# Exploring a nanobody interface with a streptococcal DUF6054 protein

The target is a DUF6054 family protein from Streptococcus.

Target sequence: MDLRAKQLIGNFSATLEEVTALLKEQLEGKLIFESWRTTTDTKVVLLIFEYYYIVSGGAVFSNSESSSLTIMLTQNPDYQTADLVGSGHGGRMFSEIGQNWSHVLDAEKILYRNGFSNYR

Starting nanobody, numbered sequentially along its chain: QVQLQESGGGLVQAGGSLRLSCAASGSVSNFRRSGWYRQAPGKQRELLASITNDGDANYADSVKDRFTISRDNAKNTVYLQINSLKPEDTAVYYCNSKPLLSGDVFLLYWGQGTQVTVSS

Predicted structure:
């Protein structure tokens, strides 16, 4: 199981706009991209949050790394979905693995409170 | 400046248990999230578990039935209870902690590691 990627399905209890506002309010990352696409029956929003870390300890007292959380919300009359992917740049020893997992967990918790659940 | 120090490692027989500790010292006493990792020689560092400041714990599938993460906020200490140890658990165990936010920059601190060796 890749802990840094999740697919969720929603029950329409909140709109994509409401969910987006909650994610922007509650997530700690800096929103660096927000794009909406709307057709007659389908709405999609792509959100990208950036997290900038100063990393120290071990044999390294200071290093900087960045990571991102990408969220795609999709809705048409038949379904509502969320795709969450945490990714980032960094060396293997101080890579962002645990941080990307935590970013996905934070977003997943917000979505669970707003009508989403695990796709499978 | 924050420093993390792991302790509690050592030599243990297969089937045994250890309790690892990650004690924080320095100018920052509150952590938003802490994690435990391990690294065997020649292998990549592996995320095992994380815990938030309010006690929300999450585990990698490989260890979720044997390992328990916990925290004592009064002591600024995070624990990893490791049970039913196997020789494959032999590694250096590391903790990290993310303190409370300061502006747009996140701080991430790593400990120096503690060796766990499981004999067959």
């Amino acid at each position: 199981m890749d802990l840094r990627a999740k697919q969720l399905i929603g029950n329409f209890s909140a709109t994509l706009e409401e969910v987006t506002a909650l994610l922007k309010e509650q997530l700690e990352g800096k929103l660096i991209f927000e794009s909406w696409r709307t057709t007659t029956d389908t709405k999609v929003v792509l959100l990208i949050f950036e997290y900038y870390y100063i990393v120290s300890g071990g044999a390294v007292f200071s290093n900087s790394e960045s990571s991102s959380l990408t969220i795609m919300l999709t809705q048409n009359p038949d379904y509502q979905t969320a795709d969450l992917v945490g990714s980032g740049h960094g060396g293997r020893m101080f890579s962002e693995i645990g941080q990307n997992w935590s970013h996905v967990l934070d977003a997943e918790k917000i979505l669970y409170r707003n009508g989403f659940s695990n796709y499978r | 400046q924050v420093q993390l120090q792991e302790s509690g490692g050592g030599l243990v027989q297969a089937g045994g248990s250890l309790r690892l500790s990650c004690a924080a010292s320095g100018s920052v006493s509150n952590f938003r999230r802490s994690g435990w990792y391990r690294q065997a020689p020649g292998k990549q560092r592996e995320l095992l578990a994380s815990i938030t400041n309010d006690g929300d714990a999450n585990y990698a599938d490989s260890v979720k039935d044997r390992f328990t993460i916990s925290r004592d906020n009064a002591k600024n200490t995070v624990y990893l209870q490791i049970n039913s140890l196997k020789p494959e658990d032999t590694a250096v165990y590391y903790c990290n902690s993310k303190p409370l936010l300061s502006g747009d920059v996140f701080l991430l601190y790593w400990g120096q590691g503690t060796q766990v060796t499981v004999s067959s």

However plausible, all structures and outcomes here are computed predictions, not measurements.

## Trial 1: Leu107→Gly

Q: The nanobody's Leu107, in the CDR3 loop, rests against target Ile54. What happens when it becomes glycine?

A: The variant underperforms in silico, so the starting design remains the parent, the best design so far. No reliable pose emerges. Glycine has no side chain, which suggests that the nonpolar contact with target Ile54 is missed.

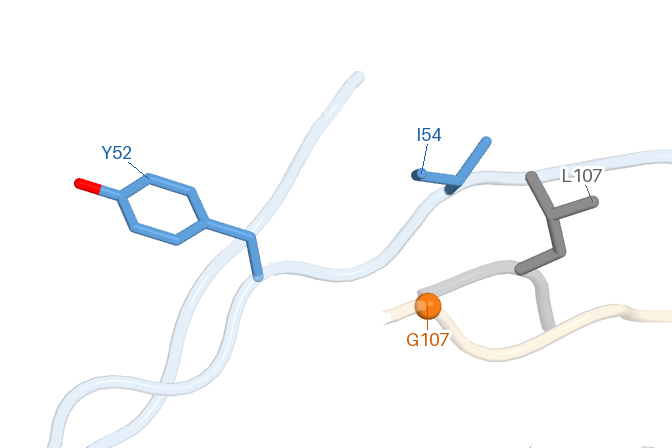
Leu107→Gly near target Tyr52 and Ile54, with the old side chain in gray, the new residue in orange and target residues in blue. Throughout, dashed lines are the polar contacts of just the one model drawn; only those that persist from model to model count as bonds in the text.

## Trial 2: Tyr59→Phe and Leu108→Arg

Q: CDR2 Tyr59 grazes target Trp101. CDR3 Leu108 lies against target Val55 and Gln99, and forms backbone hydrogen bonds with target Ile54 and Ser56. How do phenylalanine and arginine fare in their places?

A: The pair is predicted to be strongly deleterious and is discarded. The complex cannot be modelled with confidence. A long, charged arginine may fit poorly beside target Val55, but the two substitutions' effects cannot be separated.

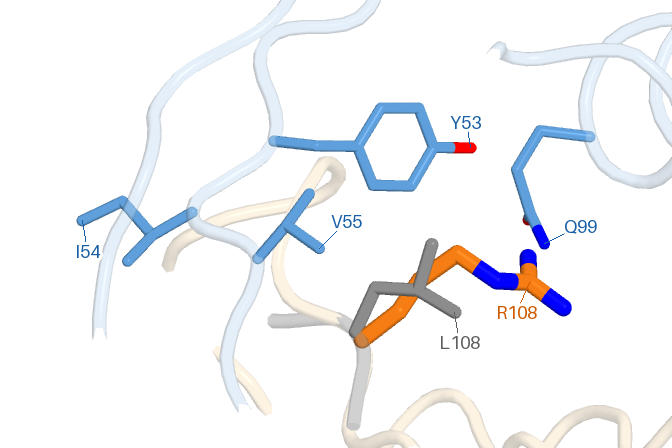
Leu108→Arg, laid onto the parent's pose, with target Tyr53, Ile54, Val55 and Gln99.

## Trial 3: Arg33→Phe

Q: CDR1 Arg33 meets a target helix, touching Ser102 and forming a salt bridge with Asp106. What does an aromatic ring do here?

A: It is predicted to impair binding, and arginine stays. There is no dependable pose to inspect, but phenylalanine cannot form a salt bridge, so the lost charge pairing is a likely cause.

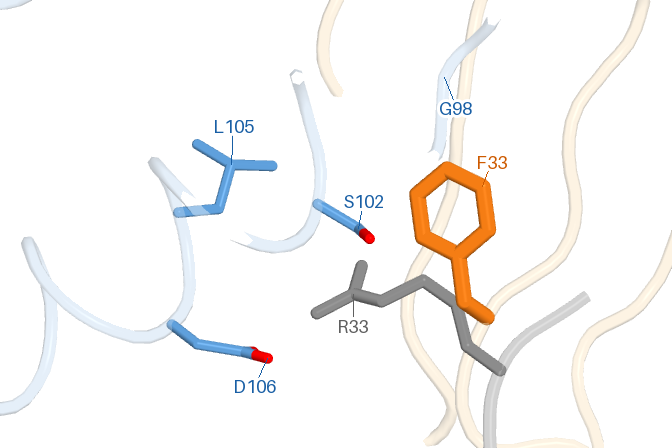
Arg33→Phe with target Gly98, Ser102, Leu105 and Asp106.

## Trial 4: Tyr59→Ile

Q: The nanobody's Tyr59 makes only glancing contact with target Trp101. How does a branched, aliphatic isoleucine compare?

A: It is inferior by the score and is not kept. Isoleucine brushes the same tryptophan, so the contacts do not explain the difference.

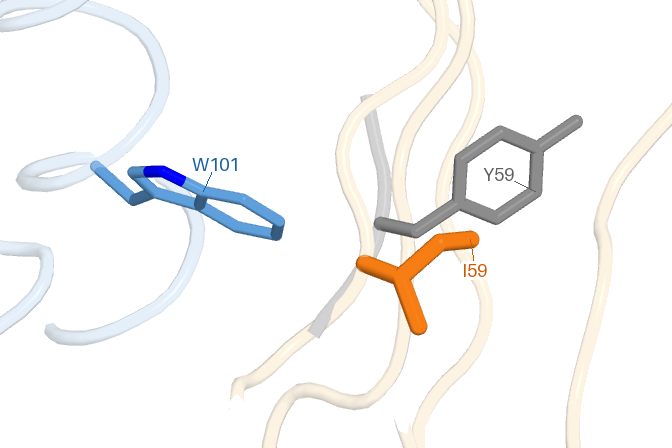
Tyr59→Ile beside target Trp101.

## Trial 5: Val105→Leu

Q: CDR3 Val105 sits against Tyr52 and Ile54 on a target strand. What follows from changing it to leucine, one carbon larger?

A: The variant underperforms badly in silico, and valine is retained. No trustworthy pose is found. Valine branches close to the backbone and favors extended strands, so leucine may suit either the backbone shape or the available space less well.

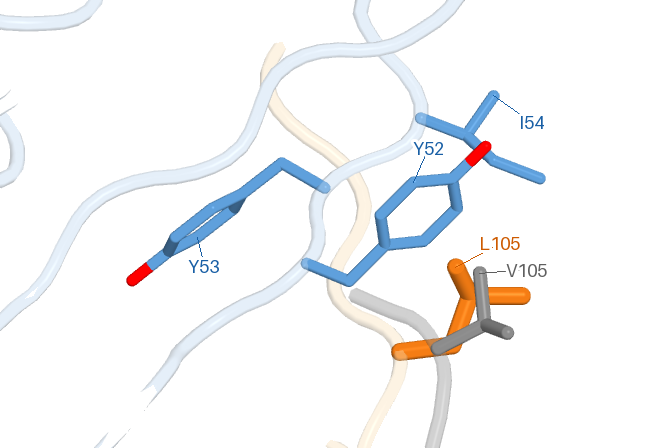
Val105→Leu with target Tyr52, Tyr53 and Ile54.

## Trial 6: Arg32→Asn

Q: CDR1 Arg32 leans on Glu28 in a target loop and forms a salt bridge with it. What if it becomes a shorter, uncharged asparagine?

A: The substitution is predicted to be neutral, and the parent stands. Asn32 hydrogen-bonds to target Glu28, while nanobody Asp54 and Lys98 gain salt bridges with target Lys109 and Glu28, respectively. These may make up for the lost pairing.

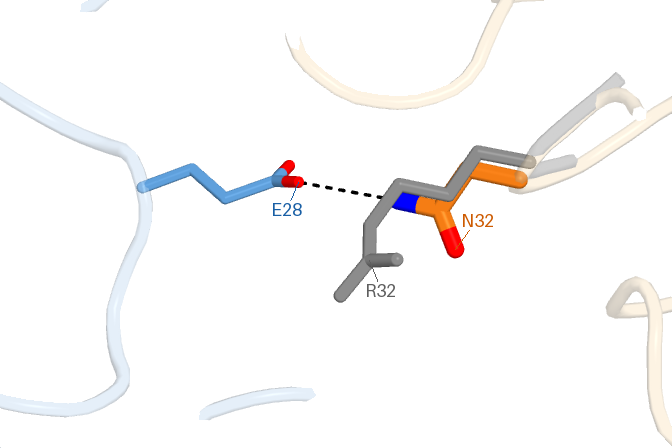
Arg32→Asn beside target Glu28.

## Trial 7: Leu101→Phe

Q: CDR3 Leu101 has no consistent contact with the target. Does phenylalanine change the picture?

A: The two designs are about level by the score, so leucine stays. The ring finds no lasting partner either, which probably explains why its extra bulk matters little.

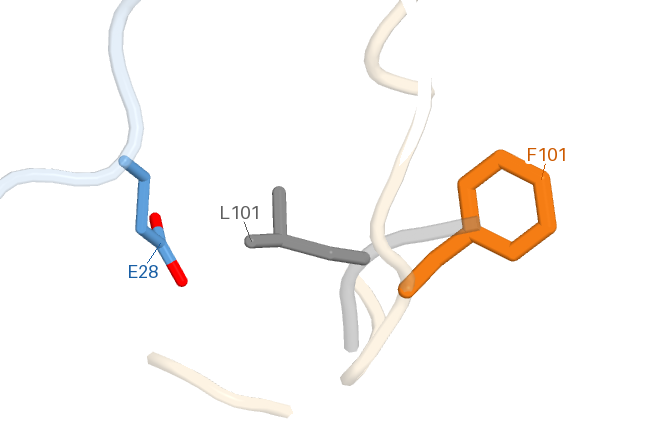
Leu101→Phe with target Glu28.

## Trial 8: Asn30→Arg and Asp104→Asn

Q: CDR1 Asn30 makes no persistent target contact, and CDR3 Asp104 only skims target Tyr52. What comes of arginine at the first site and asparagine at the second?

A: The pair outperforms the parent in silico, and both substitutions are carried forward. Neither new residue holds a steady contact in this model. Elsewhere, nanobody Arg33 and Ser50 now meet target Trp101, and framework Tyr37 reaches target Ile97. The benefit may be indirect, and neither substitution can be credited alone.

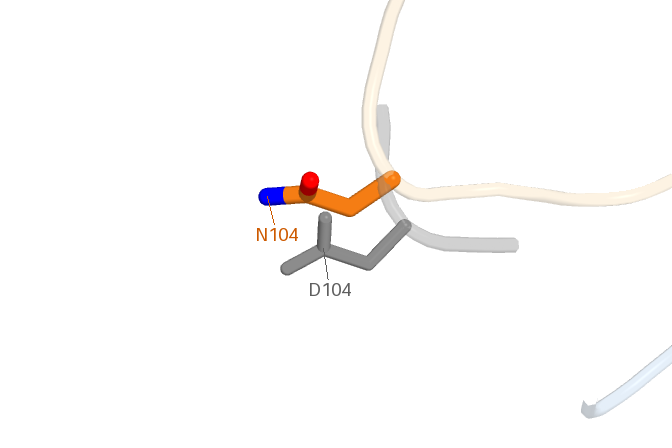
Asp104→Asn, with no target residue close enough to draw.

## Trial 9: Arg32→His and Leu108→Asp

Q: Nanobody Arg32 pairs with target Glu28. In this parent, Leu108 nestles among target Tyr53, Val55 and Gln99 while keeping its backbone bonds. What do histidine at 32 and aspartate at 108 do?

A: Together they are expected to hurt, and neither is kept. The pose shifts, and His32 has no stable target contact. Asp108 retains the backbone bond to target Ile54 and hydrogen-bonds to target Ser95, but gives up leucine's packing and the bond to target Ser56. Losses at either site could be responsible.

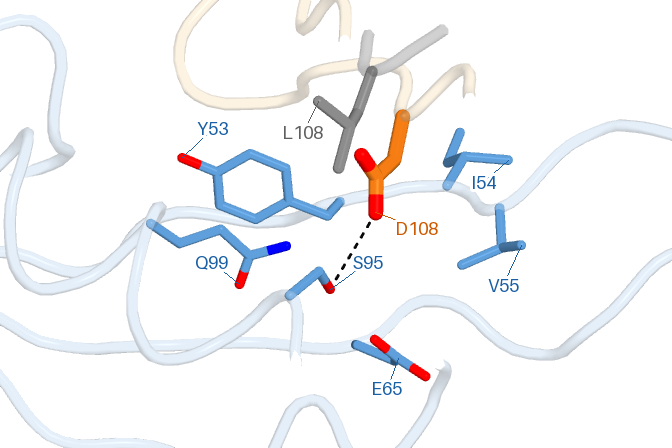
Leu108→Asp with target Tyr53, Ile54, Val55, Glu65, Ser95 and Gln99.

## Trial 10: Leu108→Val

Q: Suppose nanobody Leu108 alone changes, to valine. How does a shorter hydrophobic residue fare against target Tyr53, Val55 and Gln99?

A: It is far inferior by the score, and leucine remains. With no convincing pose, the reason is uncertain. Being nonpolar appears insufficient here, and leucine's reach and shape may be what this patch requires.

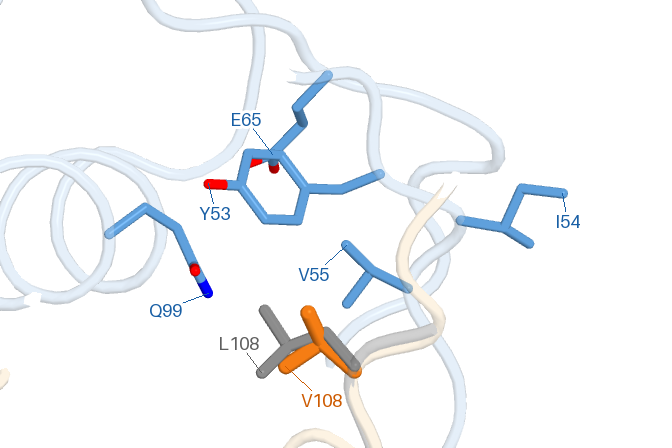
Leu108→Val with target Tyr53, Ile54, Val55, Glu65 and Gln99.

## Trial 11: Ser50→Arg

Q: CDR2 Ser50 lies against target Trp101. What is the effect of a long, positive arginine there?

A: It is predicted to be deleterious, so serine stays. Arg50 touches target Ser102 and Leu105 and forms a salt bridge with target Asp106, but also approaches the target's positive Lys109. The pose shifts, and nanobody positions 33 and 50 lose their packing against target Trp101. Repulsion and rearrangement may outweigh the new bridge.

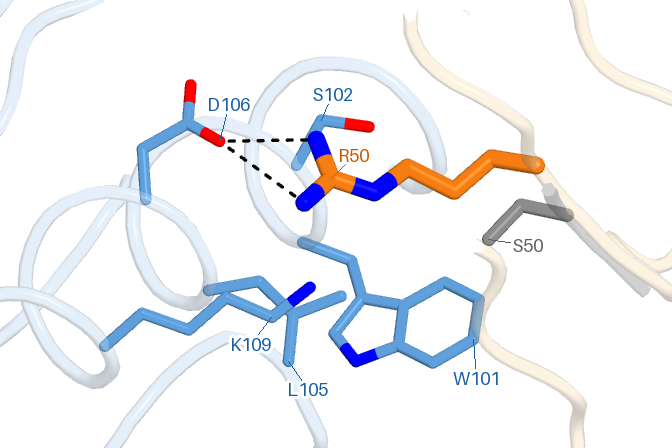
Ser50→Arg with target Trp101, Ser102, Leu105, Asp106 and Lys109.

## Trial 12: Leu107→Phe

Q: The nanobody's Leu107 contacts target Ile54. How does phenylalanine do in its place?

A: It is predicted to improve binding, and this variant becomes the parent. Phe107 still rests on target Ile54, although some contacts elsewhere disappear, including those between nanobody Lys98 and target Gln99. Taken with the glycine result, this suggests that a larger nonpolar surface covers the isoleucine better.

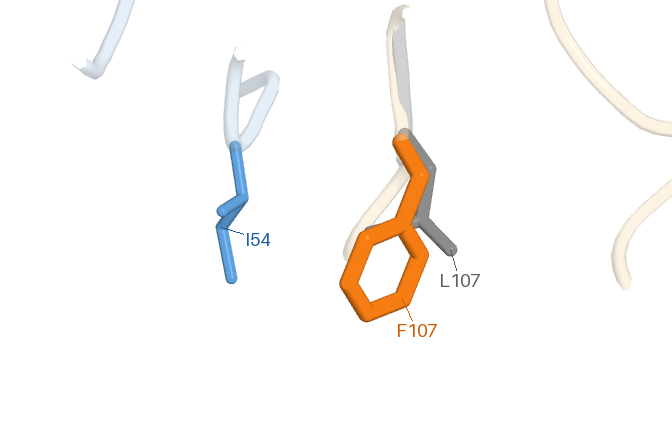
Leu107→Phe beside target Ile54.

## Trial 13: Arg32→Tyr and Leu108→Asp

Q: Nanobody Arg32 now forms salt bridges with target Glu28 and Asp106, while nanobody Leu108 still meets target Tyr53, Val55 and Gln99. What happens when tyrosine at 32 accompanies aspartate at 108?

A: The combination underperforms in silico and is set aside. In a shifted pose, Tyr32 touches target Glu28, Ser102 and His103 and hydrogen-bonds to target Asp106. Asp108 hydrogen-bonds to target Ser95 and Gln99. These gains may not repay the loss of the salt bridges, leucine's packing and its backbone bond to target Ser56.

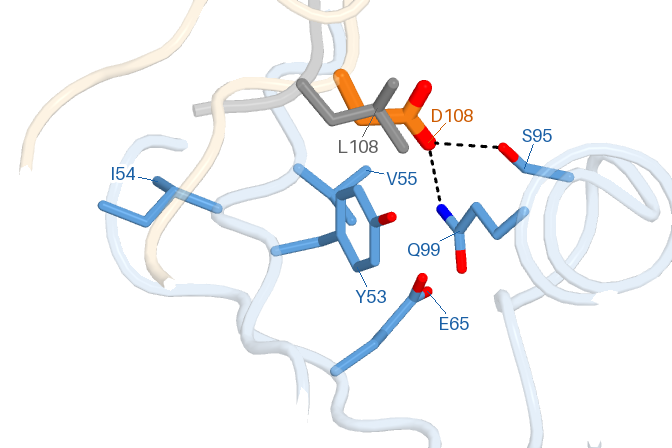
Leu108→Asp among target Tyr53, Ile54, Val55, Glu65, Ser95 and Gln99.

## Trial 14: Asp56→Pro and Asn58→Asp

Q: In CDR2, Asp56 forms a salt bridge with target Lys109, and Asn58 touches target Leu105. What if proline at 56 and aspartate at 58 move the negative charge along the loop?

A: The move is expected to hurt, and the parent is unchanged. Asp58 keeps the leucine contact and takes over the bridge, but Pro56 only grazes target Lys109, and nanobody Asp54 loses its own bridge to that lysine. This loss, or proline's rigid backbone, may be the cost.

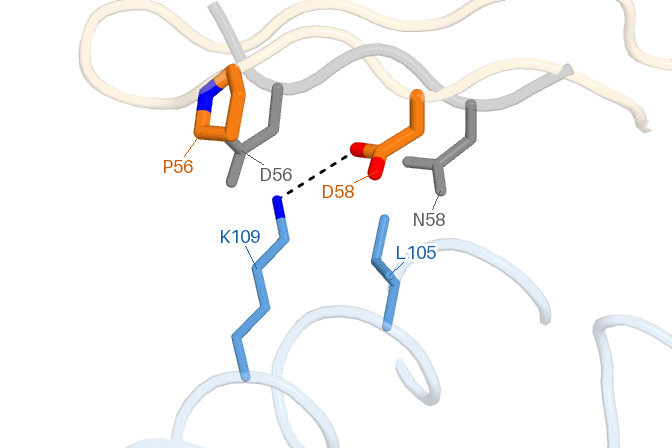
Asp56→Pro and Asn58→Asp with target Leu105 and Lys109.

## Trial 15: Pro99→Lys

Q: CDR3 Pro99 has no regular partner on the target. What does a flexible, charged lysine do there?

A: The variant is superior by the score and becomes the parent. Lys99 has no regular partner either. Elsewhere, nanobody Leu47, Asn58 and Lys98 gain contacts with target Gly98, Trp101 and Gln99, respectively, while other contacts fade. Removing proline may let the loop settle differently, though the contacts give no clear explanation.

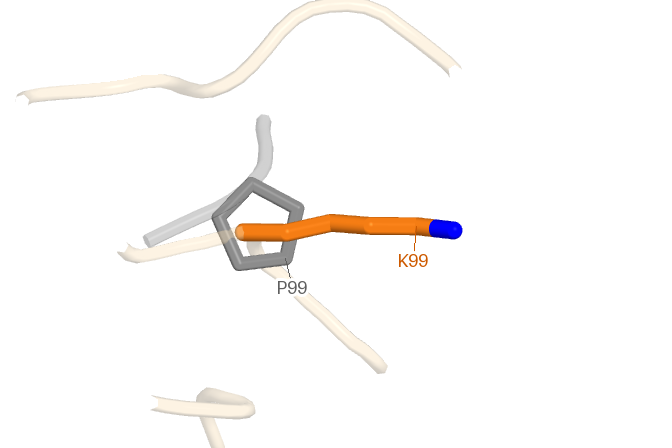
Pro99→Lys, with no target residue near enough to show.

## Trial 16: Phe106→Leu

Q: CDR3 Phe106 presses against target Glu28 and Tyr53, and its backbone hydrogen-bonds with target Tyr52 and Ile54. How does leucine compare?

A: Leucine is predicted to impair binding and is not adopted. It preserves the backbone bonds and the contact with target Tyr53, but no longer reaches target Glu28. Although nanobody Arg32 and Leu100 now touch that glutamate, the broad ring seems to fill the site better.

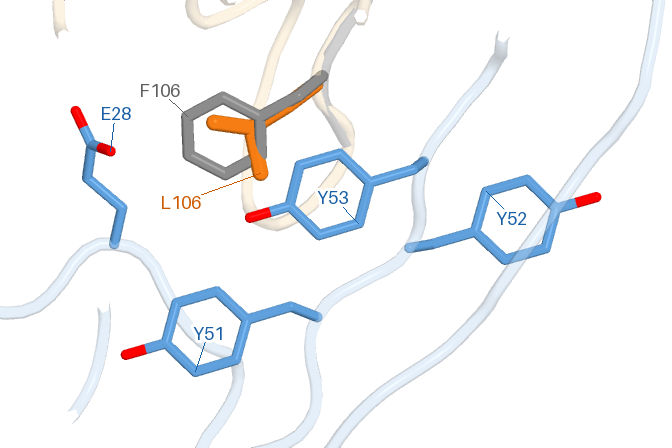
Phe106→Leu with target Glu28, Tyr51, Tyr52 and Tyr53.

## Trial 17: Gly103→Ala

Q: CDR3 Gly103 lightly brushes target Glu28. What does alanine's added methyl group do?

A: Its effect is predicted to be neutral, and glycine stays. Ala103 is just as marginal a neighbor of the glutamate, so the methyl probably adds little. A few contacts elsewhere drop away without an evident cost.

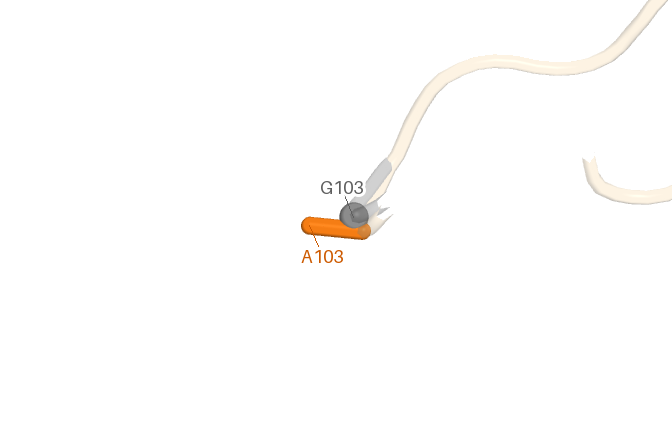
Gly103→Ala, with no target residue within drawing range.

## Trial 18: Phe106→Val

Q: The ring of nanobody Phe106 contacts both target Glu28 and Tyr53. What happens with valine, a compact residue that favors strands?

A: Valine is predicted to be strongly deleterious, so the parent stands. The backbone bonds and the contact with target Tyr53 survive, but Val106 misses target Glu28. Nanobody Leu47 also parts from target Ile97 and Gly98, and nanobody Lys98 loses its hydrogen bond to target Tyr53. Alongside leucine, this suggests a penalty that grows as the side chain shrinks.

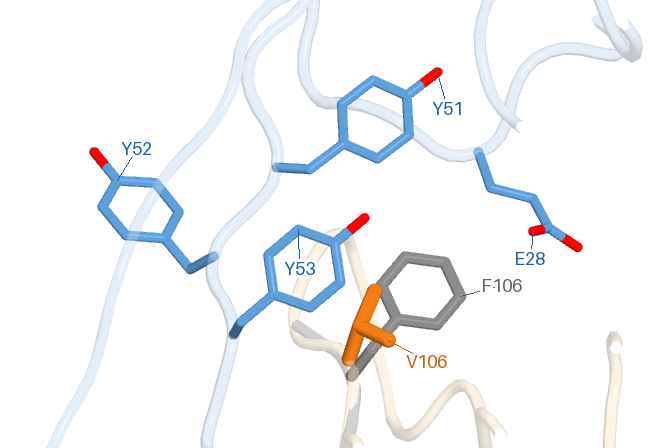
Phe106→Val with target Glu28, Tyr51, Tyr52 and Tyr53.

## The resulting design

The best design comes from trial 15 and carries Asn30→Arg, Pro99→Lys, Asp104→Asn and Leu107→Phe. It far outperforms the starting nanobody in silico, and its interface is modelled with confidence.

Final sequence: QVQLQESGGGLVQAGGSLRLSCAASGSVSRFRRSGWYRQAPGKQRELLASITNDGDANYADSVKDRFTISRDNAKNTVYLQINSLKPEDTAVYYCNSKKLLSGNVFFLYWGQGTQVTVSS

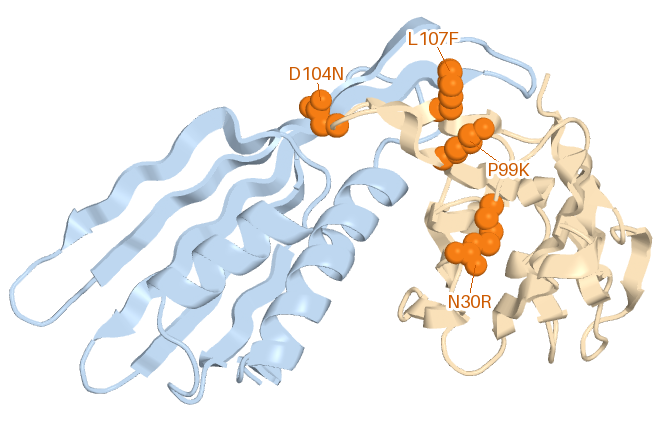
The final complex, with the target in pale blue, the nanobody in pale orange and side chains that differ from the start as orange spheres.

## What this target wants from a binder

The predictions favor a CDR3 that pairs backbone to backbone with the target strand from Tyr52 to Ser56. In the final model, nanobody Asn104, Phe106 and Leu108 supply these bonds, together with framework Trp110. Side-chain shape matters along this stretch: the preferred residues are valine at 105, phenylalanine at 106 and 107, and leucine at 108.

Against the target helix, the models favor complementary charges, with nanobody Arg33 facing target Asp106 and nanobody Asp56 facing target Lys109. Nanobody Tyr37, Leu47 and Asn58 cover the neighboring surface formed by target Ile97, Gly98, Trp101 and Leu105. Nanobody Arg32 pairs with Glu28 in a target loop, though asparagine does about as well. Lysine at nanobody position 99 and the Arg30 and Asn104 combination are also favored, for less certain reasons.

The predictions argue against shrinking nanobody residues 106 to 108, or placing leucine at 105, phenylalanine at 33, arginine at 50 or isoleucine at 59. Charge at 108 and moving the acid from 56 to 58 also look unfavorable, though both appear only in double substitutions. A new salt bridge or hydrogen bond is not expected to help when it costs the close fit already in place.